Nanobody mutations against coproporphyrinogen oxidase

The target is bacterial coproporphyrinogen oxidase: MKPDAHHVKQFLLRLQDDICQTLSAVDGANFVEDSWRREAGGGGRSRVLRNGGIFEQAGVNFSHVHGDAMPASATAHRPELAGRSFEAMGVSLVVHPHNPYIPTSHANVRFFIAEKPGADPVWWFGGGFDLTPYYGFEEDAVHWHRTARDLCQPFGDDVYPRYKKWCDDYFFLKHRNEQRGIGGLFFDDLNTPDFDHCFAFMQAVGNGYTEAYLPIGRTTQSYGLGRAGA

The starting nanobody, numbered sequentially along its chain, is: EVQLVESGGGLVQAGGSLRLSCAASGSILGADNVGWYRQAPGKQRVVVASIDFVDRTYYSNSVKGRFTISRDNAKNTVYLQMNSLKPEDTAVYYCWLNIAAALDYWGQGTQVTVSS

The two are predicted to dock like this:
């Protein structure tokens, strides 16, 4: 199936809206939107919630950038991209609660496509999510990873183990053996078996984030106590 | 295309301070992350510090408490204040910007040398 960047953009904008609406409902505060443009091509909209009821900070950033040629630094590992026009788009988020018993979380889903006349497009999806507790609780880790496993299941039995391991390895290498959190999912360079399969997986990851995270935060806030006092 | 230009490197004695600056040719407002990496001779390039679009910061354990990252979106500039410098901090420091979670932009690097 031919890649469809327009439908990916429509999904990502809806995903940003849905996540923000869900987080605002839990927190009670609203996000502030800031639209921006990039001189080199494209733009986006950032939504940031500060000093909310539950969240000290929460942000959901939509980006859609494009250009007539790939930057040289972006093609160092992929020489087949040199000279191609490109689009890159994605949603990134961070959630940092006031209460240290509620973990910090991050998520991202993204799409990249590069083209030149007369050649097949080069495209892929990437993304994932991770959880970083200040104080660790076993039930949080079990829920987080069970939700990640369940969203992966329709895509094959090996998907969750592979992307969980990739997430563990990614944070290990990036932080040079420093502990960061309990991991989650990480995937990149996803373009097999076809566009529709890959897009469906990216959607599952994006849509799955709030199901993975919100039970953790909502349970602690509902009692107004730390995890030990629940 | 975003270009990143580092400045403020140089030679300093152990215990001293330096302030690195990174001027971006375009807006950094929409970047998911901006930050600093460093590369010592014969070593991999590794993260030193970063700041995200909600102003949350990250520091590697080797610099936490000594280095402070900041940014000025109006000036499209990222800063790294480096205090209590050690010979182990000797490296080329690279400004880094990540946008759309997919595109990494790098500066050319600035040398920091800490003598004992």
């Amino acid at each position: 199936m031919k890649p469809d960047a327009h439908h990916v953009k429509q999904f990502l904008l809806r995903l940003q809206d849905d996540i923000c609406q869900t987080l605002s409902a839990v927190d009670g505060a609203n996000f502030v939107e800031d639209s921006w443009r990039r001189e080199a091509g494209g733009g986006g909209r950032s939504r940031v919630l500060r000093n909310g009821g539950i969240f000290e900070q929460a942000g959901v950033n939509f980006s859609h950038v494009h250009g007539d040629a790939m930057p040289a630094s972006a093609t160092a590992h992929r020489p087949e991209l040199a000279g191609r026009s490109f689009e890159a788009m994605g949603v990134s988020l961070v959630v940092h609660p006031h209460n240290p018993y509620i973990p910090t979380s991050h998520a991202n889903v993204r799409f990249f496509i590069a083209e030149k006349p007369g050649a097949d497009p080069v495209w892929w999806f990437g993304g994932g999510f991770d959880l970083t507790p200040y104080y660790g609780f076993e039930e949080d880790a079990v829920h987080w990873h069970r939700t990640a496993r369940d969203l992966c299941q329709p895509f094959g039995d090996d998907v969750y183990p592979r992307y969980k391991k990739w997430c563990d390895d990614y944070f290990f290498l990036k932080h040079r053996n420093e502990q960061r959190g309990i991991g989650g999912l990480f995937f990149d360079d996803l373009n097999t078996p076809d566009f529709d399969h890959c897009f469906a997986f990216m959607q599952a990851v994006g849509n799955g984030y709030t199901e993975a995270y919100l039970p953790i935060g909502r349970t602690t806030q509902s009692y107004g106590l730390g995890r030990a006092g629940a | 295309e975003v270009q990143l230009v580092e400045s403020g490197g140089g030679l300093v004695q152990a215990g001293g301070s330096l302030r690195l600056s990174c001027a971006a040719s375009g807006s950094i407002l929409g970047a998911d992350n901006v930050g600093w990496y460093r590369q010592a001779p014969g070593k991999q390039r590794v993260v030193v510090a970063s700041i995200d679009f909600v102003d949350r910061t990250y520091y590697s354990n080797s610099v936490k408490g000594r280095f402070t990252i900041s940014r000025d979106n109006a000036k499209n500039t990222v800063y790294l204040q480096m205090n209590s410098l050690k010979p182990e901090d000797t490296a080329v420091y690279y400004c880094w910007l990540n946008i759309a979670a997919a595109l990494d932009y790098w500066g050319q690097g600035t040398q920091v040398t800490v003598s004992s």

All structures and binding effects here are computed predictions, not measurements.

1. Problem: The binder's Val54, in CDR2, rests against target Val48, Gln57 and Val94, and its backbone hydrogen-bonds to target Arg50. Is complex formation predicted to be favoured or disfavoured by tryptophan in place of Val54? Solution: Strongly disfavoured, so the starting design remains the reference. The candidate cannot be placed on the target with confidence. The indole probably needs more room than these strands allow.

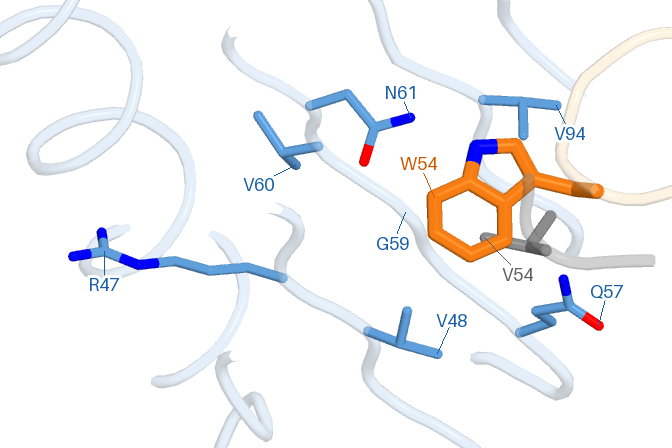
Tryptophan in place of Val54 near target Val48, Gln57 and Val94, with the old side chain gray, the new one orange and target residues blue. Throughout, dashed lines are the polar contacts of just the one model drawn; the discussion ignores those that don't recur across predictions.

2. Problem: Binder Tyr105, in CDR3, lies against target Pro71. Would you expect phenylalanine in its place to improve or spoil binding? Solution: It seems to do neither in the prediction, and the reference stays. Phenylalanine still meets Pro71, suggesting that the hydroxyl adds little here. Elsewhere, binder Arg56 gains a salt bridge to target Glu56.

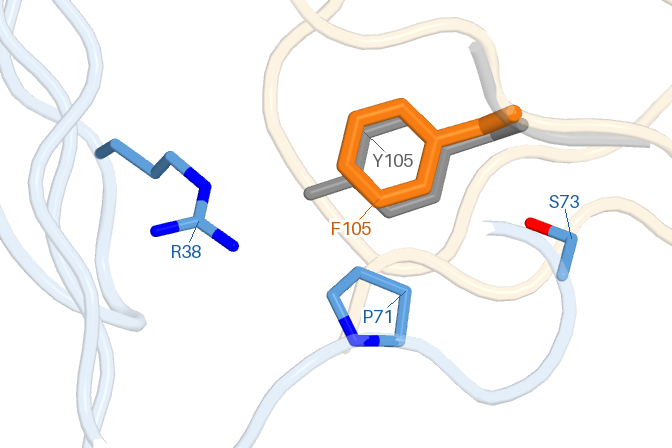
Phenylalanine in place of Tyr105, with target Arg38, Pro71 and Ser73.

3. Problem: Binder Tyr58, in CDR2, touches target His175 and hydrogen-bonds to target Glu178. Should glutamine in its place be considered a predicted gain-of-binding variant? Solution: No, modelled binding is neutral, and Tyr58 stays. Glutamine makes no lasting contact with the target, so the tyrosine's interactions apparently contribute little.

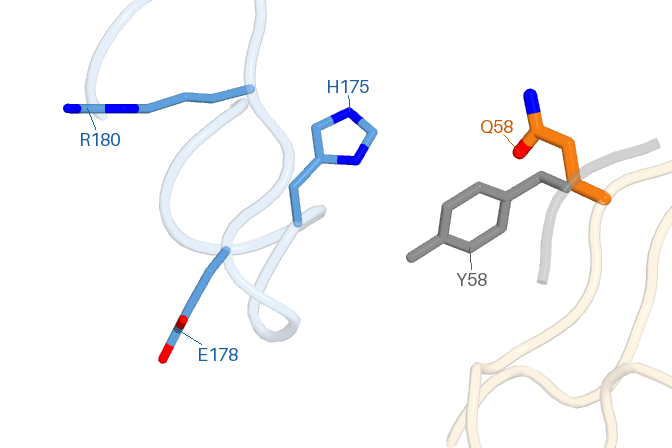
Glutamine in place of Tyr58, with target His175, Glu178 and Arg180.

4. Problem: Binder Ala101, in CDR3, touches target Arg110 and hydrogen-bonds to it through the backbone. Is complex formation predicted to be favoured or disfavoured by leucine in place of Ala101? Solution: Neither, and the reference stands. Leucine trades both Arg110 interactions for contact with target Asn108, while binder Leu103 leaves target Ala88. The gain and losses may cancel.

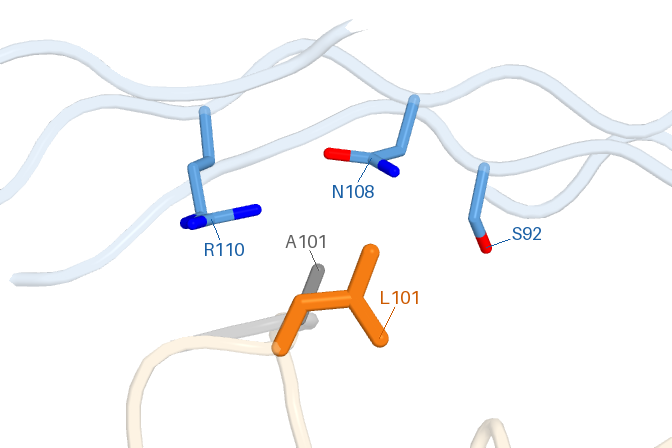
Leucine in place of Ala101, with target Ser92, Asn108 and Arg110.

5. Problem: Return to binder Val54, beside target Val48, Gln57 and Val94. Does asparagine in its place tend to improve or spoil predicted binding? Solution: It tends to spoil it, so valine stays. Asparagine still touches Val94, but loses Val48, and its backbone bonds to target Gln57 instead of Arg50. Taken with the tryptophan result, this suggests a site suited to a compact, nonpolar side chain.

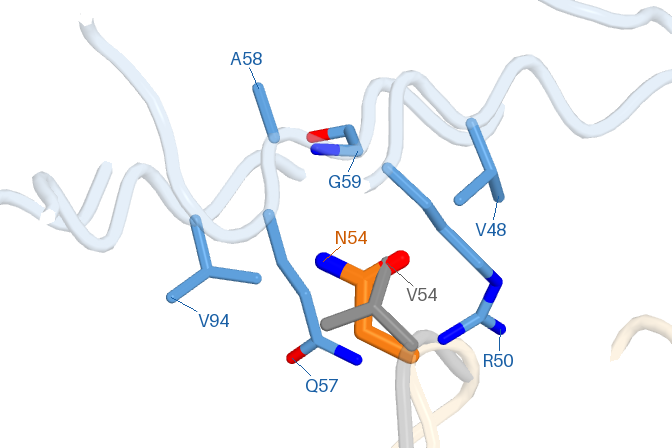
Asparagine in place of Val54, with target Val48, Arg50, Gln57 and Val94.

6. Problem: Binder Ala101 still has its contact and backbone hydrogen bond with target Arg110. Should glycine in its place be considered a gain-of-binding variant? Solution: Yes, it gains predicted binding and becomes the reference. The hydrogen bond survives, while the other contact goes and binder Ala100 leaves target Ala88. These losses do not explain the gain. Since leucine was tolerated, glycine's backbone freedom seems a likelier cause than relief of crowding.

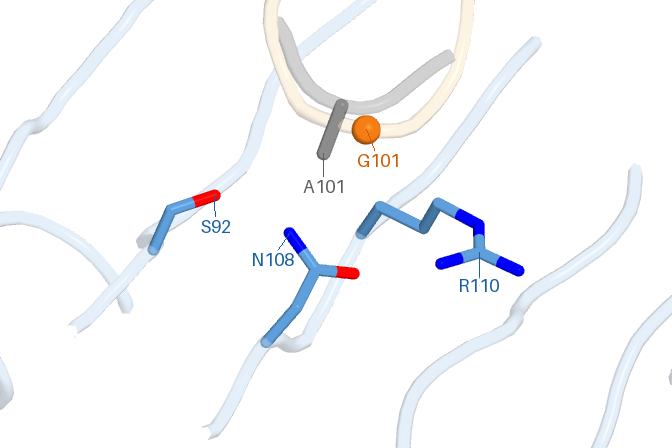
Glycine in place of Ala101, with target Ser92, Asn108 and Arg110.

7. Problem: Binder Phe53, in CDR2, spreads over target Val48, Gly59, Val60, Asn61, Ser92 and Val94. Is complex formation predicted to be favoured or disfavoured by serine in place of Phe53? Solution: Disfavoured, and phenylalanine stays. Serine offers only a hydrogen bond to Asn61, which binder Asp32 no longer bonds to. New polar contacts nearby probably cannot make up for uncovering this broad, largely nonpolar patch.

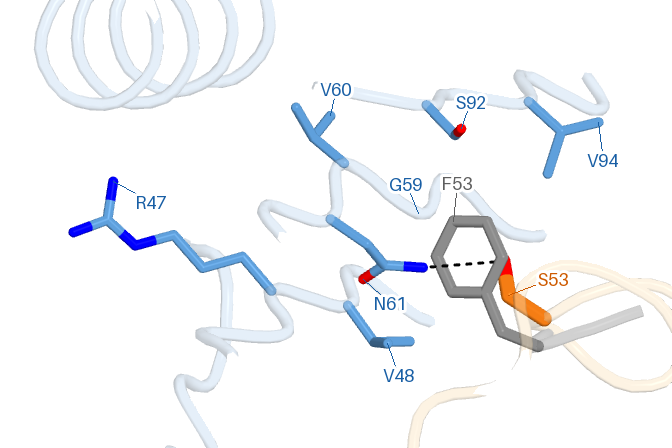
Serine in place of Phe53, with target Val48, Gly59, Val60, Asn61, Ser92 and Val94.

8. Problem: In CDR2, binder Asp55 forms a salt bridge with target Arg50, and binder Arg56 touches and hydrogen-bonds to target His96. Would you expect alanine in place of Asp55, together with glutamine in place of Arg56, to improve or spoil binding? Solution: The pair seems to do neither in the prediction, and is not kept. Alanine has no stable partner, while glutamine touches His96 without the hydrogen bond. Both charges look dispensable when removed together, though opposing effects could be hidden.

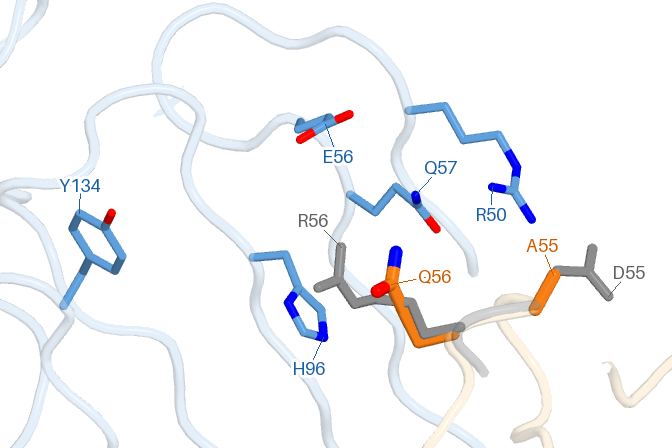
Alanine in place of Asp55 and glutamine in place of Arg56, with target Arg50, Glu56 and His96.

9. Problem: Binder Asp32, in CDR1, hydrogen-bonds to target Asn61 and Ser92, and binder Arg56 to target His96. Should tyrosine in place of Asp32, with glycine in place of Arg56, be considered a gain-of-binding variant? Solution: No, it loses predicted binding, and the reference holds. Tyrosine gives up both hydrogen bonds and meets target Trp36, as do binder Ile28 and Ala31. Glycine only grazes target Gln57 and His96. Either mutation, or both, could be responsible.

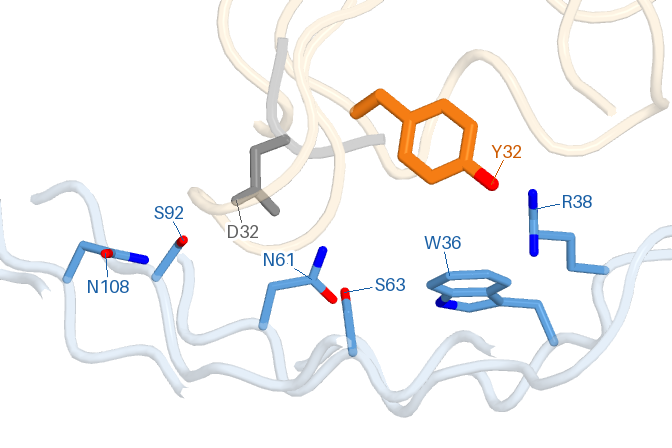
Tyrosine in place of Asp32, with target Trp36, Asn61 and Ser92.

10. Problem: Binder Ala102, in CDR3, only brushes target Ala88 and Arg110. Is complex formation predicted to be favoured or disfavoured by aspartate in place of Ala102? Solution: Neither, so alanine stays. Aspartate forms a salt bridge with Arg110 and a hydrogen bond with target Trp124. However, it sits near the like charge of target Asp188, and binder Gly101 loses its bond to Arg110, which may offset the gains.

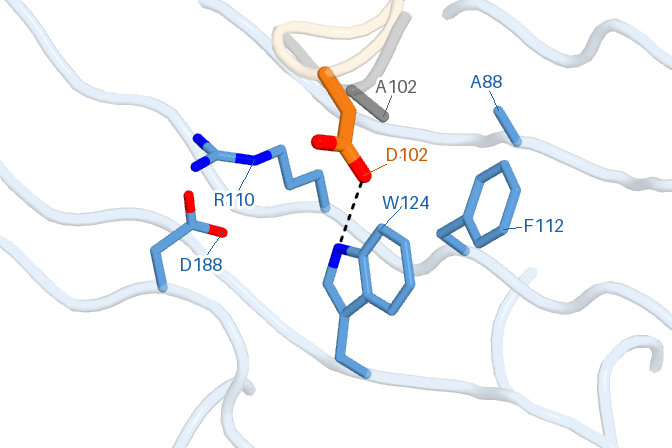
Aspartate in place of Ala102, with target Arg110, Trp124 and Asp188.

11. Problem: Binder Leu29, in CDR1, leans on target Trp36, and binder Arg56 touches and hydrogen-bonds to target His96. Does phenylalanine in place of Leu29, with tyrosine in place of Arg56, tend to improve or spoil predicted binding? Solution: The pair tends to improve it, and both mutations enter the reference. Phenylalanine covers target Asp34 as well as Trp36, tyrosine lies against His96 without the hydrogen bond, and binder Asp104 gains a backbone bond to target Ser73. Aromatic rings plausibly suit these aromatic partners, but neither mutation can be credited alone.

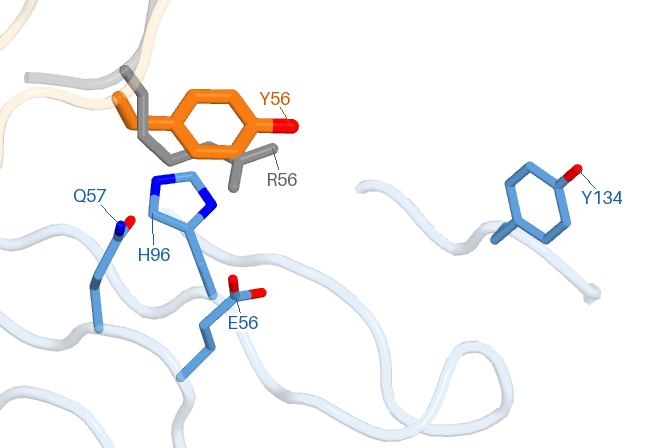
Tyrosine in place of Arg56, with target Glu56, Gln57, His96 and Tyr134.

12. Problem: Binder Phe53 covers target Val48, Gly59, Val60, Asn61 and Val94, while binder Ala100, in CDR3, now touches target Met89. Should arginine in place of Phe53, with serine in place of Ala100, be considered a gain-of-binding variant? Solution: No, predicted binding falls sharply, and neither is kept. Arginine bonds to target Ser46 and retains only Asn61 from the old patch, while serine bonds to target Ser63 and, through its backbone, Asn108. Binder Val54 and Asp55 both lose target Arg50. Given the earlier result at position 53, losing the ring is a likely cause, though Ser100 may contribute.

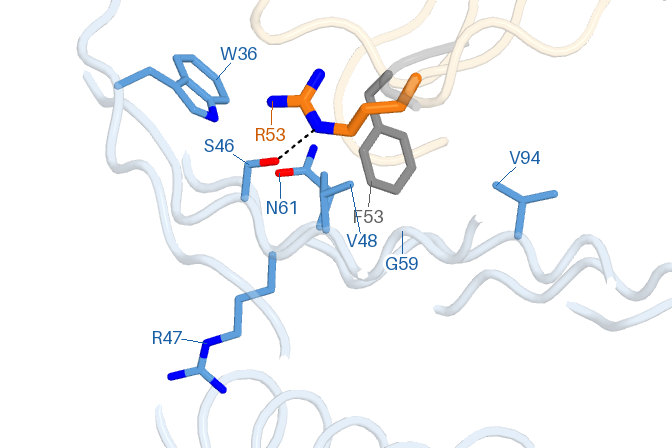
Arginine in place of Phe53, with target Ser46, Val48, Asn61 and Val94.

13. Problem: Consider binder Ala100 alone, against target Met89. Is complex formation predicted to be favoured or disfavoured by phenylalanine in its place? Solution: Disfavoured, and the reference is unchanged. The ring reaches target Ser63, Val65, Ala88, Met89, Gly90 and Arg110, and the backbone bonds to target Asn108 and Arg110. Yet binder Ile99 loses target Val65, and binder Tyr58 trades target His175 for Glu178. Despite its added contacts, the bulky ring may push the binder into a poorer fit.

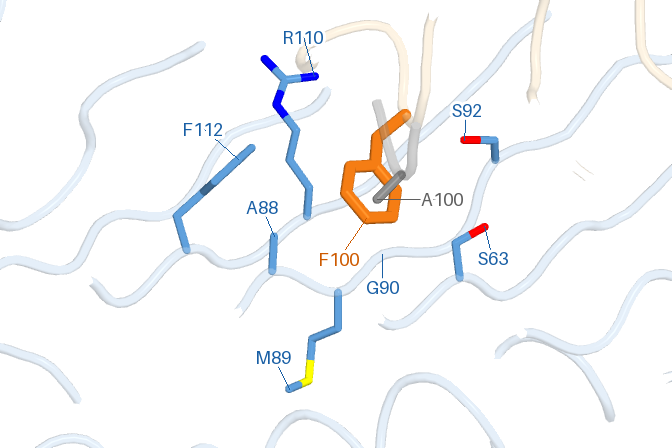
Phenylalanine in place of Ala100, with target Ser63, Ala88, Met89, Gly90 and Arg110.

14. Problem: Binder Ile99, in CDR3, touches target Val65. Would you expect tryptophan in its place to improve or spoil binding? Solution: It is predicted to improve it, and the candidate becomes the reference. Tryptophan keeps Val65 and reaches target Trp36 and Arg38. Binder Ser27 gains a backbone bond to target Glu39, while binder Leu103 leaves target Ala88 and Phe112. The broad indole probably suits the aromatic and guanidinium surfaces that isoleucine did not reach.

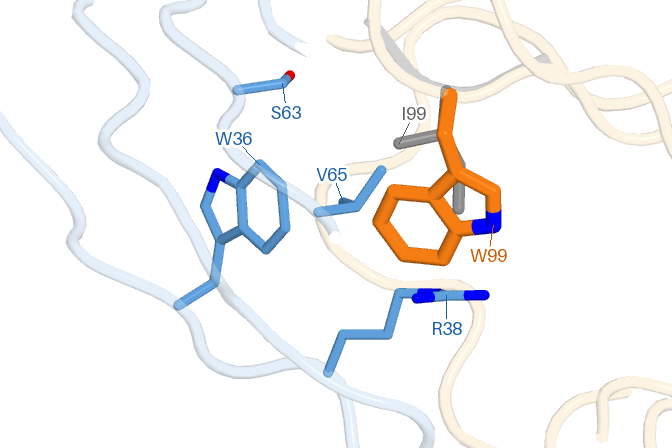
Tryptophan in place of Ile99, with target Trp36, Arg38 and Val65.

This reference, carrying Phe29, Tyr56, Trp99 and Gly101, is the best design overall, with a confidently modelled interface and far better predicted binding than the start: EVQLVESGGGLVQAGGSLRLSCAASGSIFGADNVGWYRQAPGKQRVVVASIDFVDYTYYSNSVKGRFTISRDNAKNTVYLQMNSLKPEDTAVYYCWLNWAGALDYWGQGTQVTVSS

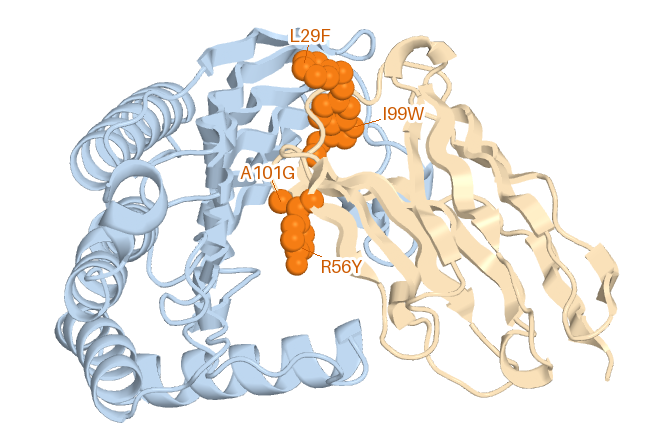
The final complex, with the target pale blue, the binder pale orange and the side chains that differ from the start as orange spheres.

What does this target want from a binder? The predictions favour nonpolar cover for its strands: an aromatic ring at binder position 53 over target Gly59 to Asn61 and Val94, a compact valine at 54 against target Val48, and tryptophan at 99 against target Trp36, Arg38 and Val65. As a pair, they favour binder Phe29 beside target Trp36 and binder Tyr56 beside target His96. In CDR3 they prefer alanine at 100 and glycine at 101, whose backbones bond to target Asn108 and Arg110. Binder Asp32, bonded to target Asn61 and Ser92, seems worth keeping, although it was never changed alone.

The predictions discourage polar replacements at binder positions 53 and 54, and large rings at 54 and 100. They are largely indifferent to the binder's Tyr58 contacts, its Tyr105 hydroxyl and an added salt bridge at 102, so an extra contact is no guarantee of better predicted binding.